Scientist: The target is a bacterial phosphoribosyl-ATP pyrophosphatase: MPENDIFKKLFAVLESRKSAEPSSSYVASLYANGTEKINSKITEEASEVCEAAMETDKKHLVHEICDLIFHTLVLAEHREITLSEIEAELARRFGTSGIEEKVSRPVKKDAAHKENKENNNAS

The starting design is a 64-residue minibinder: GLSFREAVDLIYRAARSGDRRAARAARRALHYLLRKDPWRLDIAGEEDEESREKAEFLFRFYRQ

Modelled complex:
């Protein structure tokens, strides 16, 4: 489980803050301010990533990358995009490359359709 | 004793102490702790209900 699934934990936090008071949560305050505010944080953090990338301190760069990831996930939750949707799109890119990005299906892993697989999901 | 959670606990106790000097020190420590990532308080608050109450109090305290 899930102690290796930090993104699921992060999404759970972000979702739970949709019902929180803006005065009691940074994330809730971002939702209340809306998409433009969230976008501005994403742009700011992206710039900080690029600046940190020119330094030799890898801990700082990791920190800034995590800040950027965090705020893009806040945007995703605000616009009701789920972690599963993000994972599915990344998985599609693995399947679309095949060995080299050929789509056979958006990398659904042969288990993804098992409930409907009687006729052809035979591996 | 230097973890983020331990720092949050210490700051919380100082902020709730009723001592004005301690509260001022707590506010300064909190601003330093969260200077780049105030969202860490949201994560800390997910641990359990007590942590959530502390995080909510501290965010309001931080924003004052």
């Amino acid at each position: 489980m899930p102690e290796n699934d930090i993104f699921k934990k992060l999404f759970a936090v972000l979702e739970s803050r949709k019902s929180a008071e803006p005065s009691s949560s940074y994330v809730a305050s971002l939702y209340a301010n809306g998409t433009e505010k969230i976008n501005s944080k994403i742009t700011e953090e992206a710039s900080e990533v690029c600046e940190a990338a020119m330094e030799t301190d890898k801990k700082h760069l990791v920190h800034e990358i995590c800040d950027l990831i965090f705020h893009t996930l806040v945007l995703a939750e605000h616009r009701e995009i789920t972690l599963s949707e993000i994972e599915a799109e990344l998985a599609r890119r693995f399947g679309t490359s095949g060995i080299e990005e050929k789509v056979s299906r958006p990398v659904k892993k042969d288990a993804a359709h098992k409930e409907n697989k009687e006729n052809n999901n035979a591996s | 004793g230097l973890s983020f959670r331990e720092a949050v606990d210490l700051i919380y106790r100082a902020a709730r102490s009723g001592d004005r000097r301690a509260a001022r020190a707590a506010r300064r420590a909190l601003h330093y702790l969260l200077r780049k990532d105030p969202w860490r308080l949201d994560i800390a608050g997910e641990e359990d209900e007590e942590s959530r109450e502390k995080a909510e109090f501290l965010f309001r305290f931080y924003r004052q």

How does it sit?

Colleague: Every structure and outcome here is computed, from comparisons of predicted complexes, and none is measured. On binder helix 3, D42 forms a salt bridge with target R17 and hydrogen bonds to target S25 and the backbone of Y26 and V27. Binder W39 lies against target Y26 and F70, while binder E46 reaches target V13 and R17. The preceding binder loop, K36 to P38, meets target Y26, H63 and E64. On binder helix 4, F59 covers target S23 to Y26, with binder E56 and R60 beside target S24.

Scientist: Take that as the reference, with every mutation on the binder. After D42→Q + R52→K + R60→Y, how well does it bind?

Colleague: Probably far less well, by prediction, so the reference stays. The variant has no reliable placement on the target. Losing the charge that pairs D42 with target R17 is a plausible cause, but the three mutations cannot be separated.

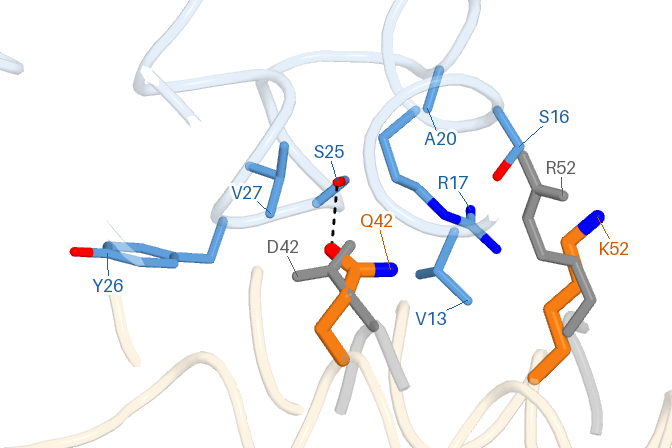
Binder D42→Q and R52→K near target R17, S25 and Y26, with old side chains gray, new ones orange and target residues blue. Each close-up shows one of several predicted models, with close polar atoms joined by dashes; the text goes by what most predictions agree on, which may be fewer bonds.

Scientist: Is complex formation favoured or disfavoured by D37→N?

Colleague: Favoured in the prediction, and this becomes the reference. Binder D37 hydrogen bonds to target H63 but sits near target D67, another negative charge. N37 loses the H63 contact and only grazes D67. Asparagine is similar in size but neutral, so relief of repulsion is the likely benefit.

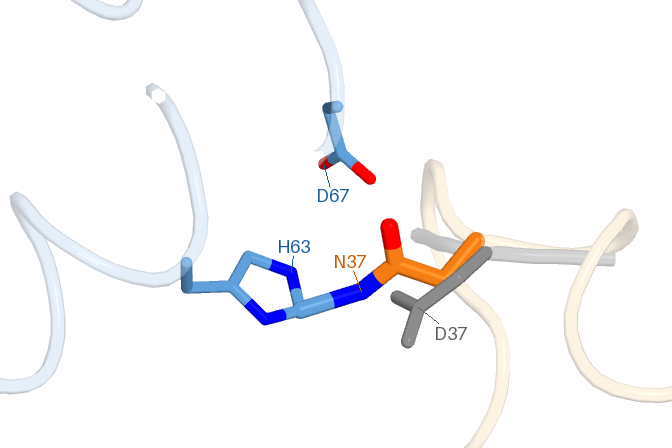
Binder D37→N beside target H63 and D67.

Scientist: Can I order K36→T + D42→H + F59→W without worrying about losing binding?

Colleague: No, predicted binding drops sharply, and no dependable pose emerges. In the reference, binder K36 pairs with target E48 and binder D42 with target R17. Both binder charges disappear while the ring at 59 grows, and any of these could contribute.

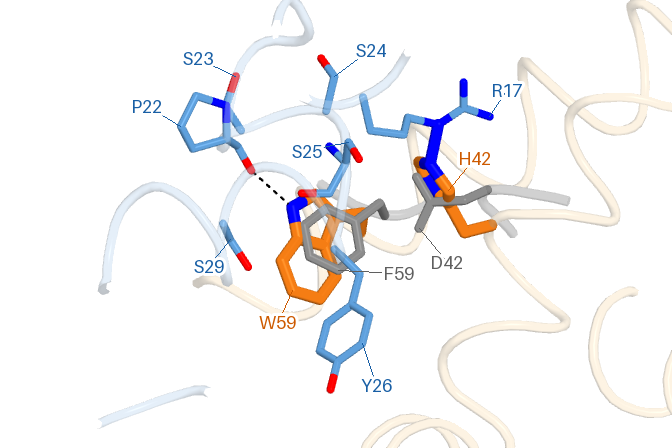
Binder F59→W and D42→H near target R17 and S23 to Y26.

Scientist: How well does it bind after E46→A + F59→Y + F61→L?

Colleague: About as well as before, as modelled, so these are not kept. Binder A46 still touches target V13 but cannot pair with target R17, and binder K36 loses its salt bridge. Y59 covers the same target stretch as phenylalanine, and position 61 makes no lasting contact either way. The charge at 46 looks dispensable in this combination.

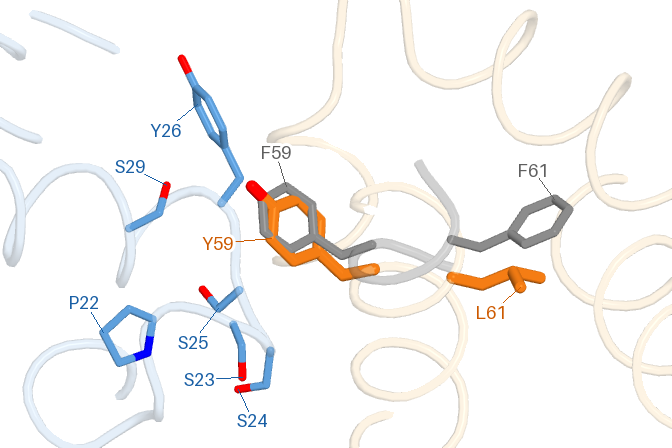
Binder F59→Y and F61→L, with target S23 to Y26 and S29.

Scientist: Does I43→L favour or disfavour the complex?

Colleague: Neither, by prediction, and the reference keeps I43. Both side chains rest against target V13 from helix 3, so this hydrophobic contact seems to accept either shape. Binder F59 also gains contact with target S29, without evident benefit.

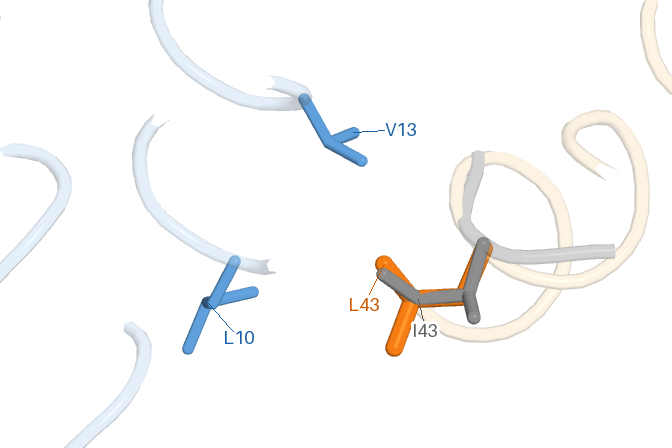
Binder I43→L beside target L10 and V13.

Scientist: Can I order R5→E + R35→G + F59→Y without risking binding?

Colleague: Yes, binding is expected to improve, and all three enter the reference. Binder Y59 keeps the ring's packing and adds a hydrogen bond to target S29. Binder R60 gains one to target S24, and binder N37 now meets target H71, though binder I43 eases off target V13. Positions 5 and 35 have no steady contact, but tyrosine cannot take sole credit, especially as the earlier variant carrying it shows no gain.

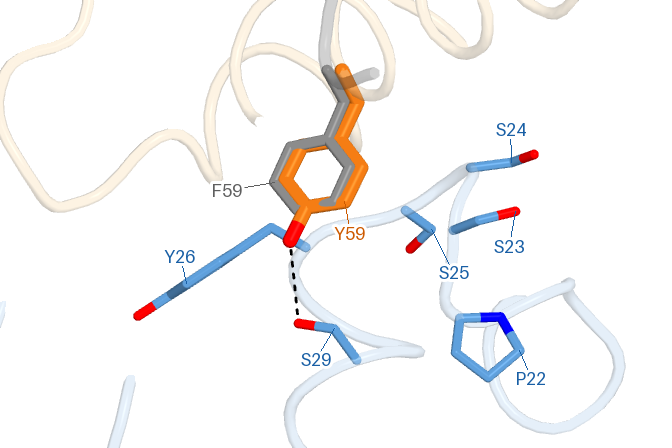
Binder F59→Y alongside target S23 to Y26 and S29.

Scientist: After E46→K + E56→R + R60→Q, how well does it bind?

Colleague: Less well, the prediction suggests, so the reference stands. Binder K46 loses the contacts with target V13 and R17. Binder R56 still touches target S24, but Q60 gives up the hydrogen bond to it. Replacing two acids with bases near the target's positive R17 may be unfavourable, even though binder E47 now pairs with that arginine.

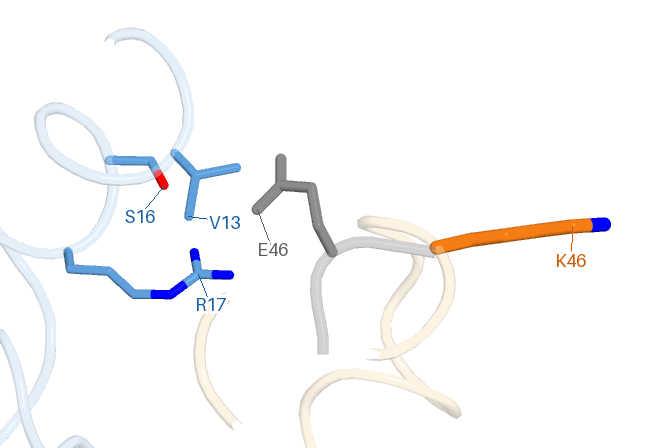
Binder E46→K near target V13, S16 and R17.

Scientist: Is the complex favoured or disfavoured by K36→M + E46→D + E56→M?

Colleague: Strongly disfavoured, as computed. Binder D46 and M56 keep their predecessors' contacts, which points toward the loop. There, M36 loses the salt bridges that the reference's lysine makes with target E44 and E48, and binder N37 loses hydrogen bonds to target K41 and D67.

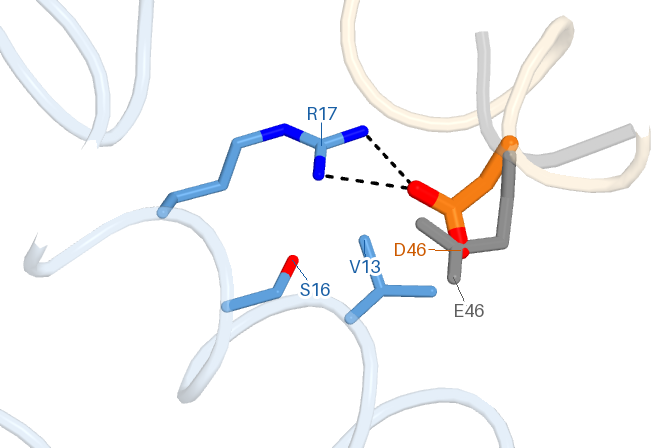
Binder E46→D near target V13, S16 and R17.

Scientist: Could I order K36→H + D42→H + E56→D and keep binding?

Colleague: No, a large drop is predicted. Binder H36 loses both salt bridges. H42 still hydrogen bonds to target R17, S25 and the nearby backbone, but mostly neutral histidine does not replace aspartate's salt bridge. Binder D56 stays against target S24, while binder R60 loses its bond there. The missing charge pairs are the likeliest explanation.

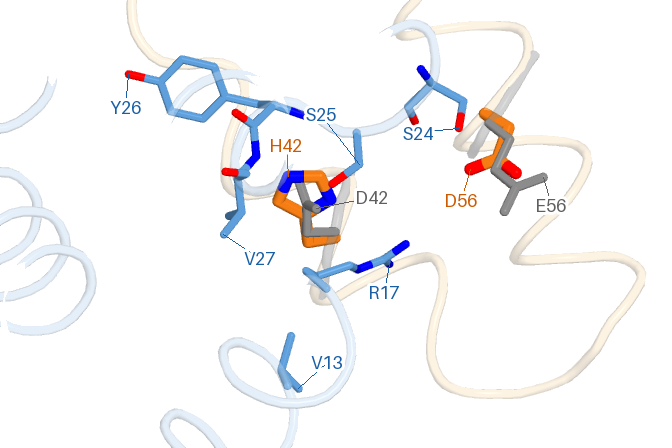
Binder D42→H and E56→D near target R17 and S24 to V27.

Scientist: How well does it bind with N37→M + P38→I + R60→Q?

Colleague: Much less well, by prediction. Binder I38 retains contact with target Y26, and this time Q60 keeps the bond to target S24. The conspicuous loss is binder N37, whose amide hydrogen bonds to target K41, E45 and D67. Methionine finds no steady contact, suggesting that this charged patch needs a polar partner.

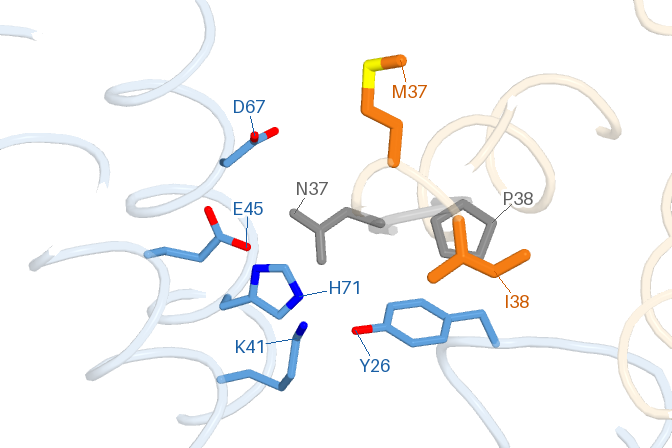
Binder N37→M and P38→I near target Y26, K41, E45 and D67.

Scientist: Does I43→V + E46→I + E56→D favour or disfavour association?

Colleague: It is predicted to disfavour it. Binder V43, like isoleucine, only brushes target L10 and V13, and binder D56 still meets target S24. Binder I46 touches V13 but loses the salt bridge to target R17. An earlier variant tolerates that loss, so the contacts do not settle the cause.

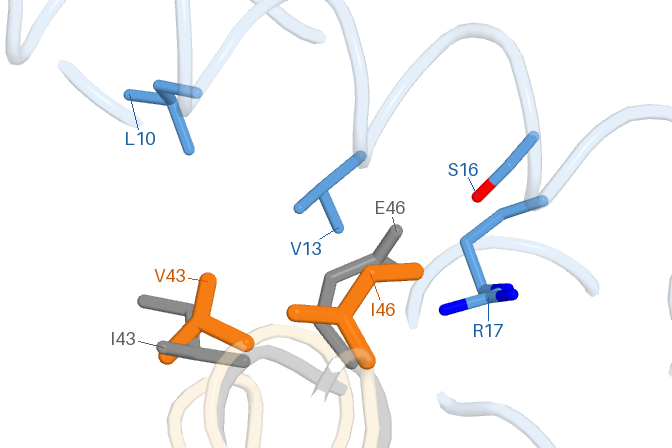
Binder E46→I and I43→V near target L10, V13 and R17.

Scientist: Can I order D42→L + I43→R + R60→K without losing binding?

Colleague: No, expect a steep fall, with no trustworthy pose predicted. Leucine's side chain cannot supply the charge or hydrogen bonds of binder D42, and arginine would bring a charge toward the target's hydrophobic L10 and V13. Either could hurt, though neither is isolated.

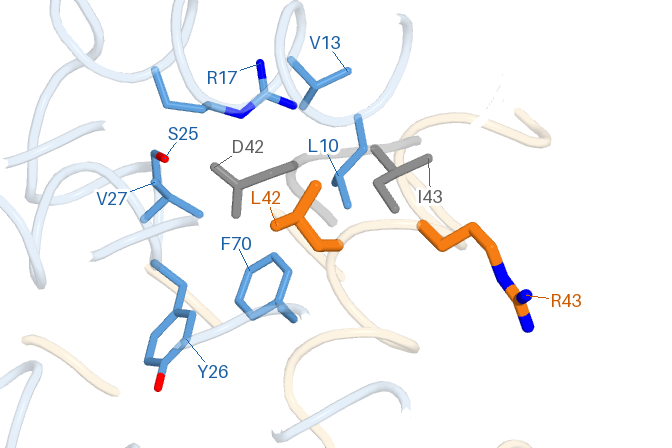
Binder D42→L and I43→R near target L10, V13, R17 and S25.

Scientist: After G45→A + E46→A + R63→L, how well does it bind?

Colleague: Probably better, according to the prediction, and this becomes the reference. Binder A46 keeps target V13 and gives up the salt bridge to target R17. Binder A45 only skims R17, and binder L63 only skims target S23. Binder D42 trades a backbone hydrogen bond to R17 for packing against it. These contacts hardly explain the gain. Alanine favours helices, particularly over glycine, so helix 3 may be steadier.

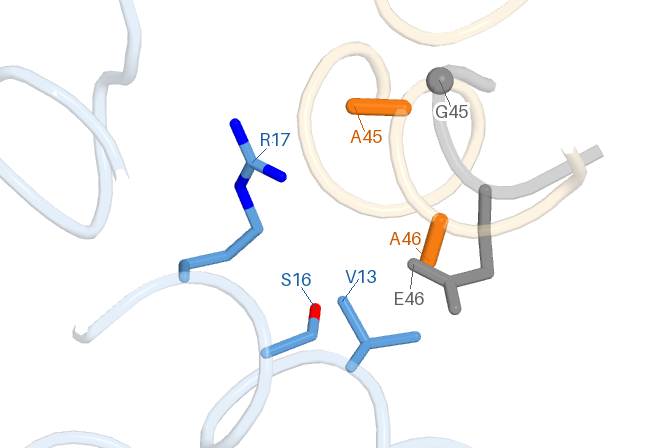
Binder E46→A and G45→A near target V13, S16 and R17.

Scientist: Is complex formation favoured or disfavoured by E56→S?

Colleague: Strongly disfavoured in the prediction, so E56 stays. In this reference it pairs with target R17 and rests against target S24. Short, neutral serine loses the pairing and scarcely reaches S24, while binder R60 loses its bond there. Glutamate's charge and reach both appear useful.

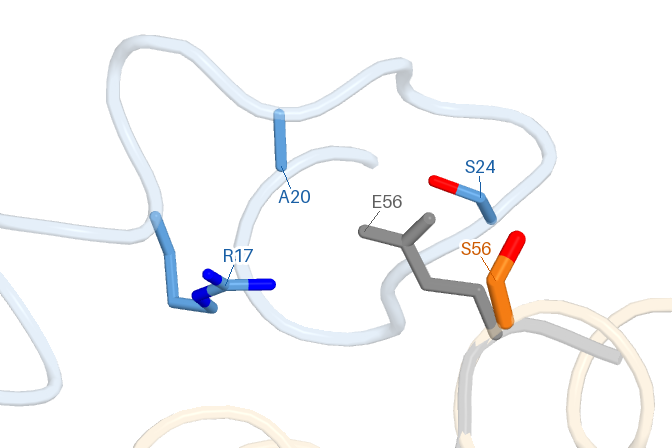
Binder E56→S near target R17, A20 and S24.

Scientist: Can I order D42→R without worrying about binding?

Colleague: No, predicted binding falls greatly, and the variant cannot be placed with confidence. This mutation isolates position 42. A long, positive side chain would face target R17 where a compact acid bonds to the target backbone, so repulsion and crowding are both plausible.

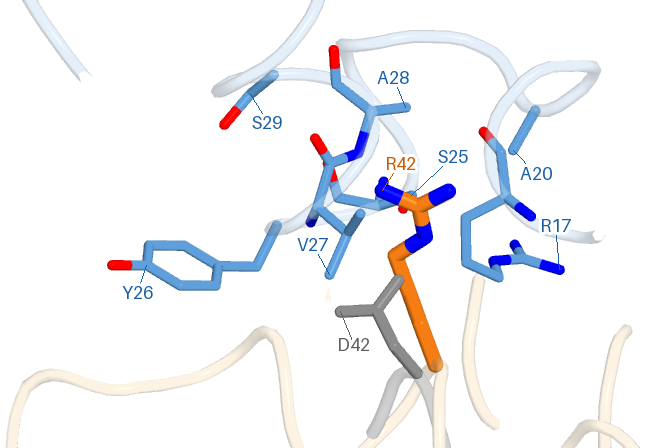
Binder D42→R, laid onto the reference's pose, near target R17 and S25 to S29.

Scientist: How well does it bind after E56→P?

Colleague: Less well, as modelled. Binder P56 keeps contact with target S24 but loses the salt bridge to target R17, and binder K36 lets go of target E44. Proline may also strain helix 4. The retained packing, or a new pairing of binder E47 with target K9, might explain why it costs less than serine.

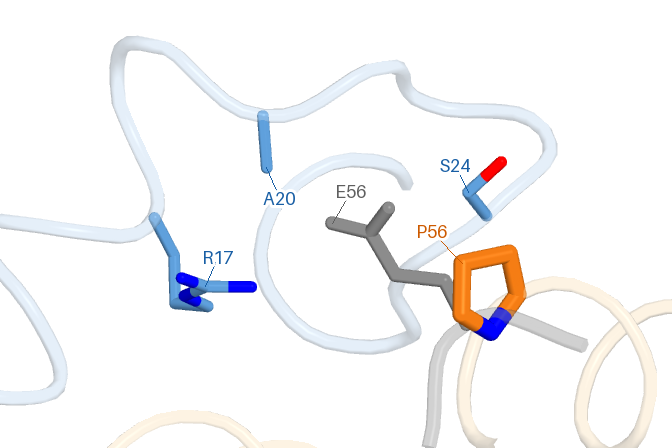
Binder E56→P near target R17, A20 and S24.

Scientist: Does A23→R + R40→L + Y59→F favour or disfavour the complex?

Colleague: It strongly disfavours it, by prediction. Binder positions 23 and 40 make no lasting contact before or after, and F59 covers the same target residues as tyrosine, whose bond to target S29 is already absent in this reference. Binder N37 loses packing against target D67, but the contacts leave so large a drop unexplained.

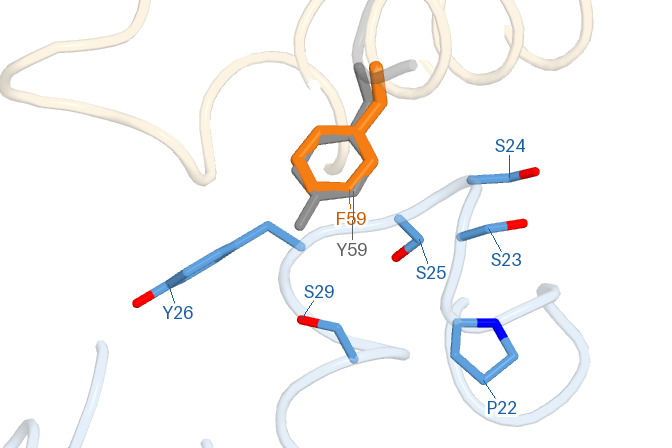
Binder Y59→F alongside target S23 to Y26 and S29.

Scientist: Could I order L63→F and keep binding?

Colleague: No, binding is expected to drop. Near the end of helix 4, leucine lightly touches target S23, whereas phenylalanine finds no stable partner. Binder N37 again loses packing against target D67, with no clear link to the mutation.

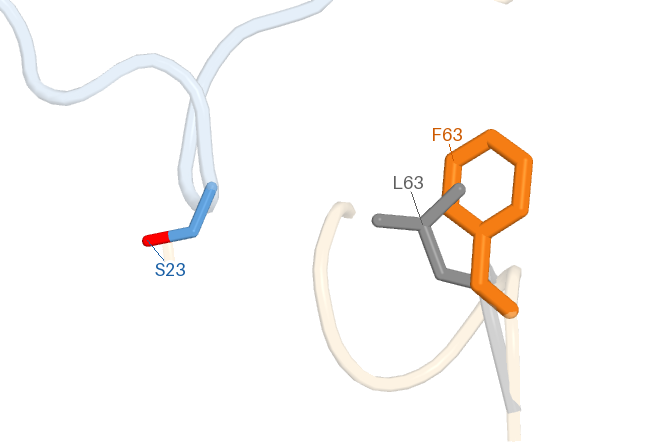
Binder L63→F near target S23.

Scientist: After K36→Q + W39→H + E56→D, how well does it bind?

Colleague: Far less well, the prediction indicates, with no reliable pose. Glutamine removes the charge facing target E44 and E48, histidine offers a smaller ring to target Y26 and F70, and aspartate shortens the reach toward target R17. Their separate effects are unknown.

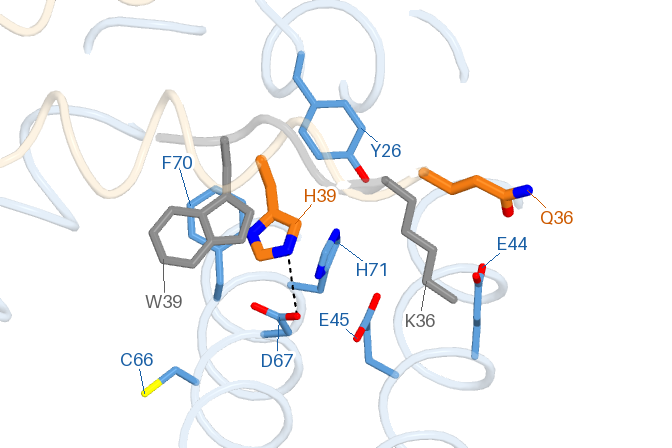
Binder W39→H and K36→Q near target Y26, E44, D67 and F70.

Scientist: Which design is best overall?

Colleague: The one carrying R5→E + R35→G + D37→N + G45→A + E46→A + F59→Y + R63→L. It is predicted to bind far better than the start, with a confidently modelled interface. Its sequence is: GLSFEEAVDLIYRAARSGDRRAARAARRALHYLLGKNPWRLDIAAAEDEESREKAEFLYRFYLQ

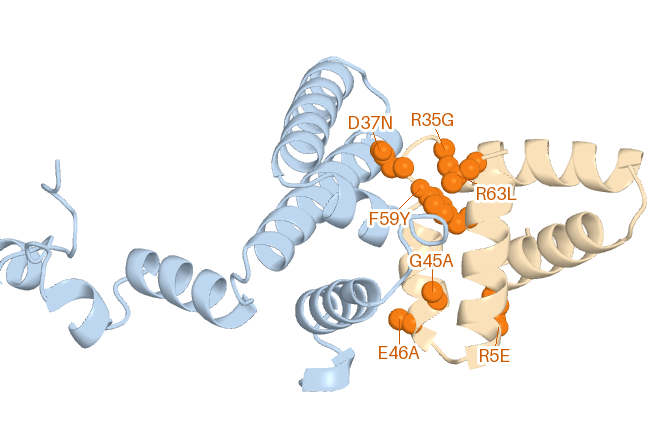
The final complex, with the target pale blue, the binder pale orange and side chains that differ from the start as orange spheres.

Scientist: What does this target want from a binder?

Colleague: The predictions favour two binder acids around target R17: aspartate at 42, which also bonds to the backbone of target Y26 and V27, and glutamate at 56. In the binder loop, they favour lysine at 36, facing target E44 and E48, and neutral, polar asparagine at 37, among target K41, E45 and D67.

Binder P38, W39 and Y59 pack around target Y26, and binder R60 hydrogen bonds to target S24, although these, like K36, are varied only in combinations. Binder position 43 accepts isoleucine or leucine, and alanine suffices at 46 beside target V13.

On the binder, the predictions argue against replacing D42, removing the charge at 36 or 56, putting an acid or a hydrophobic side chain at 37, or placing phenylalanine at 63.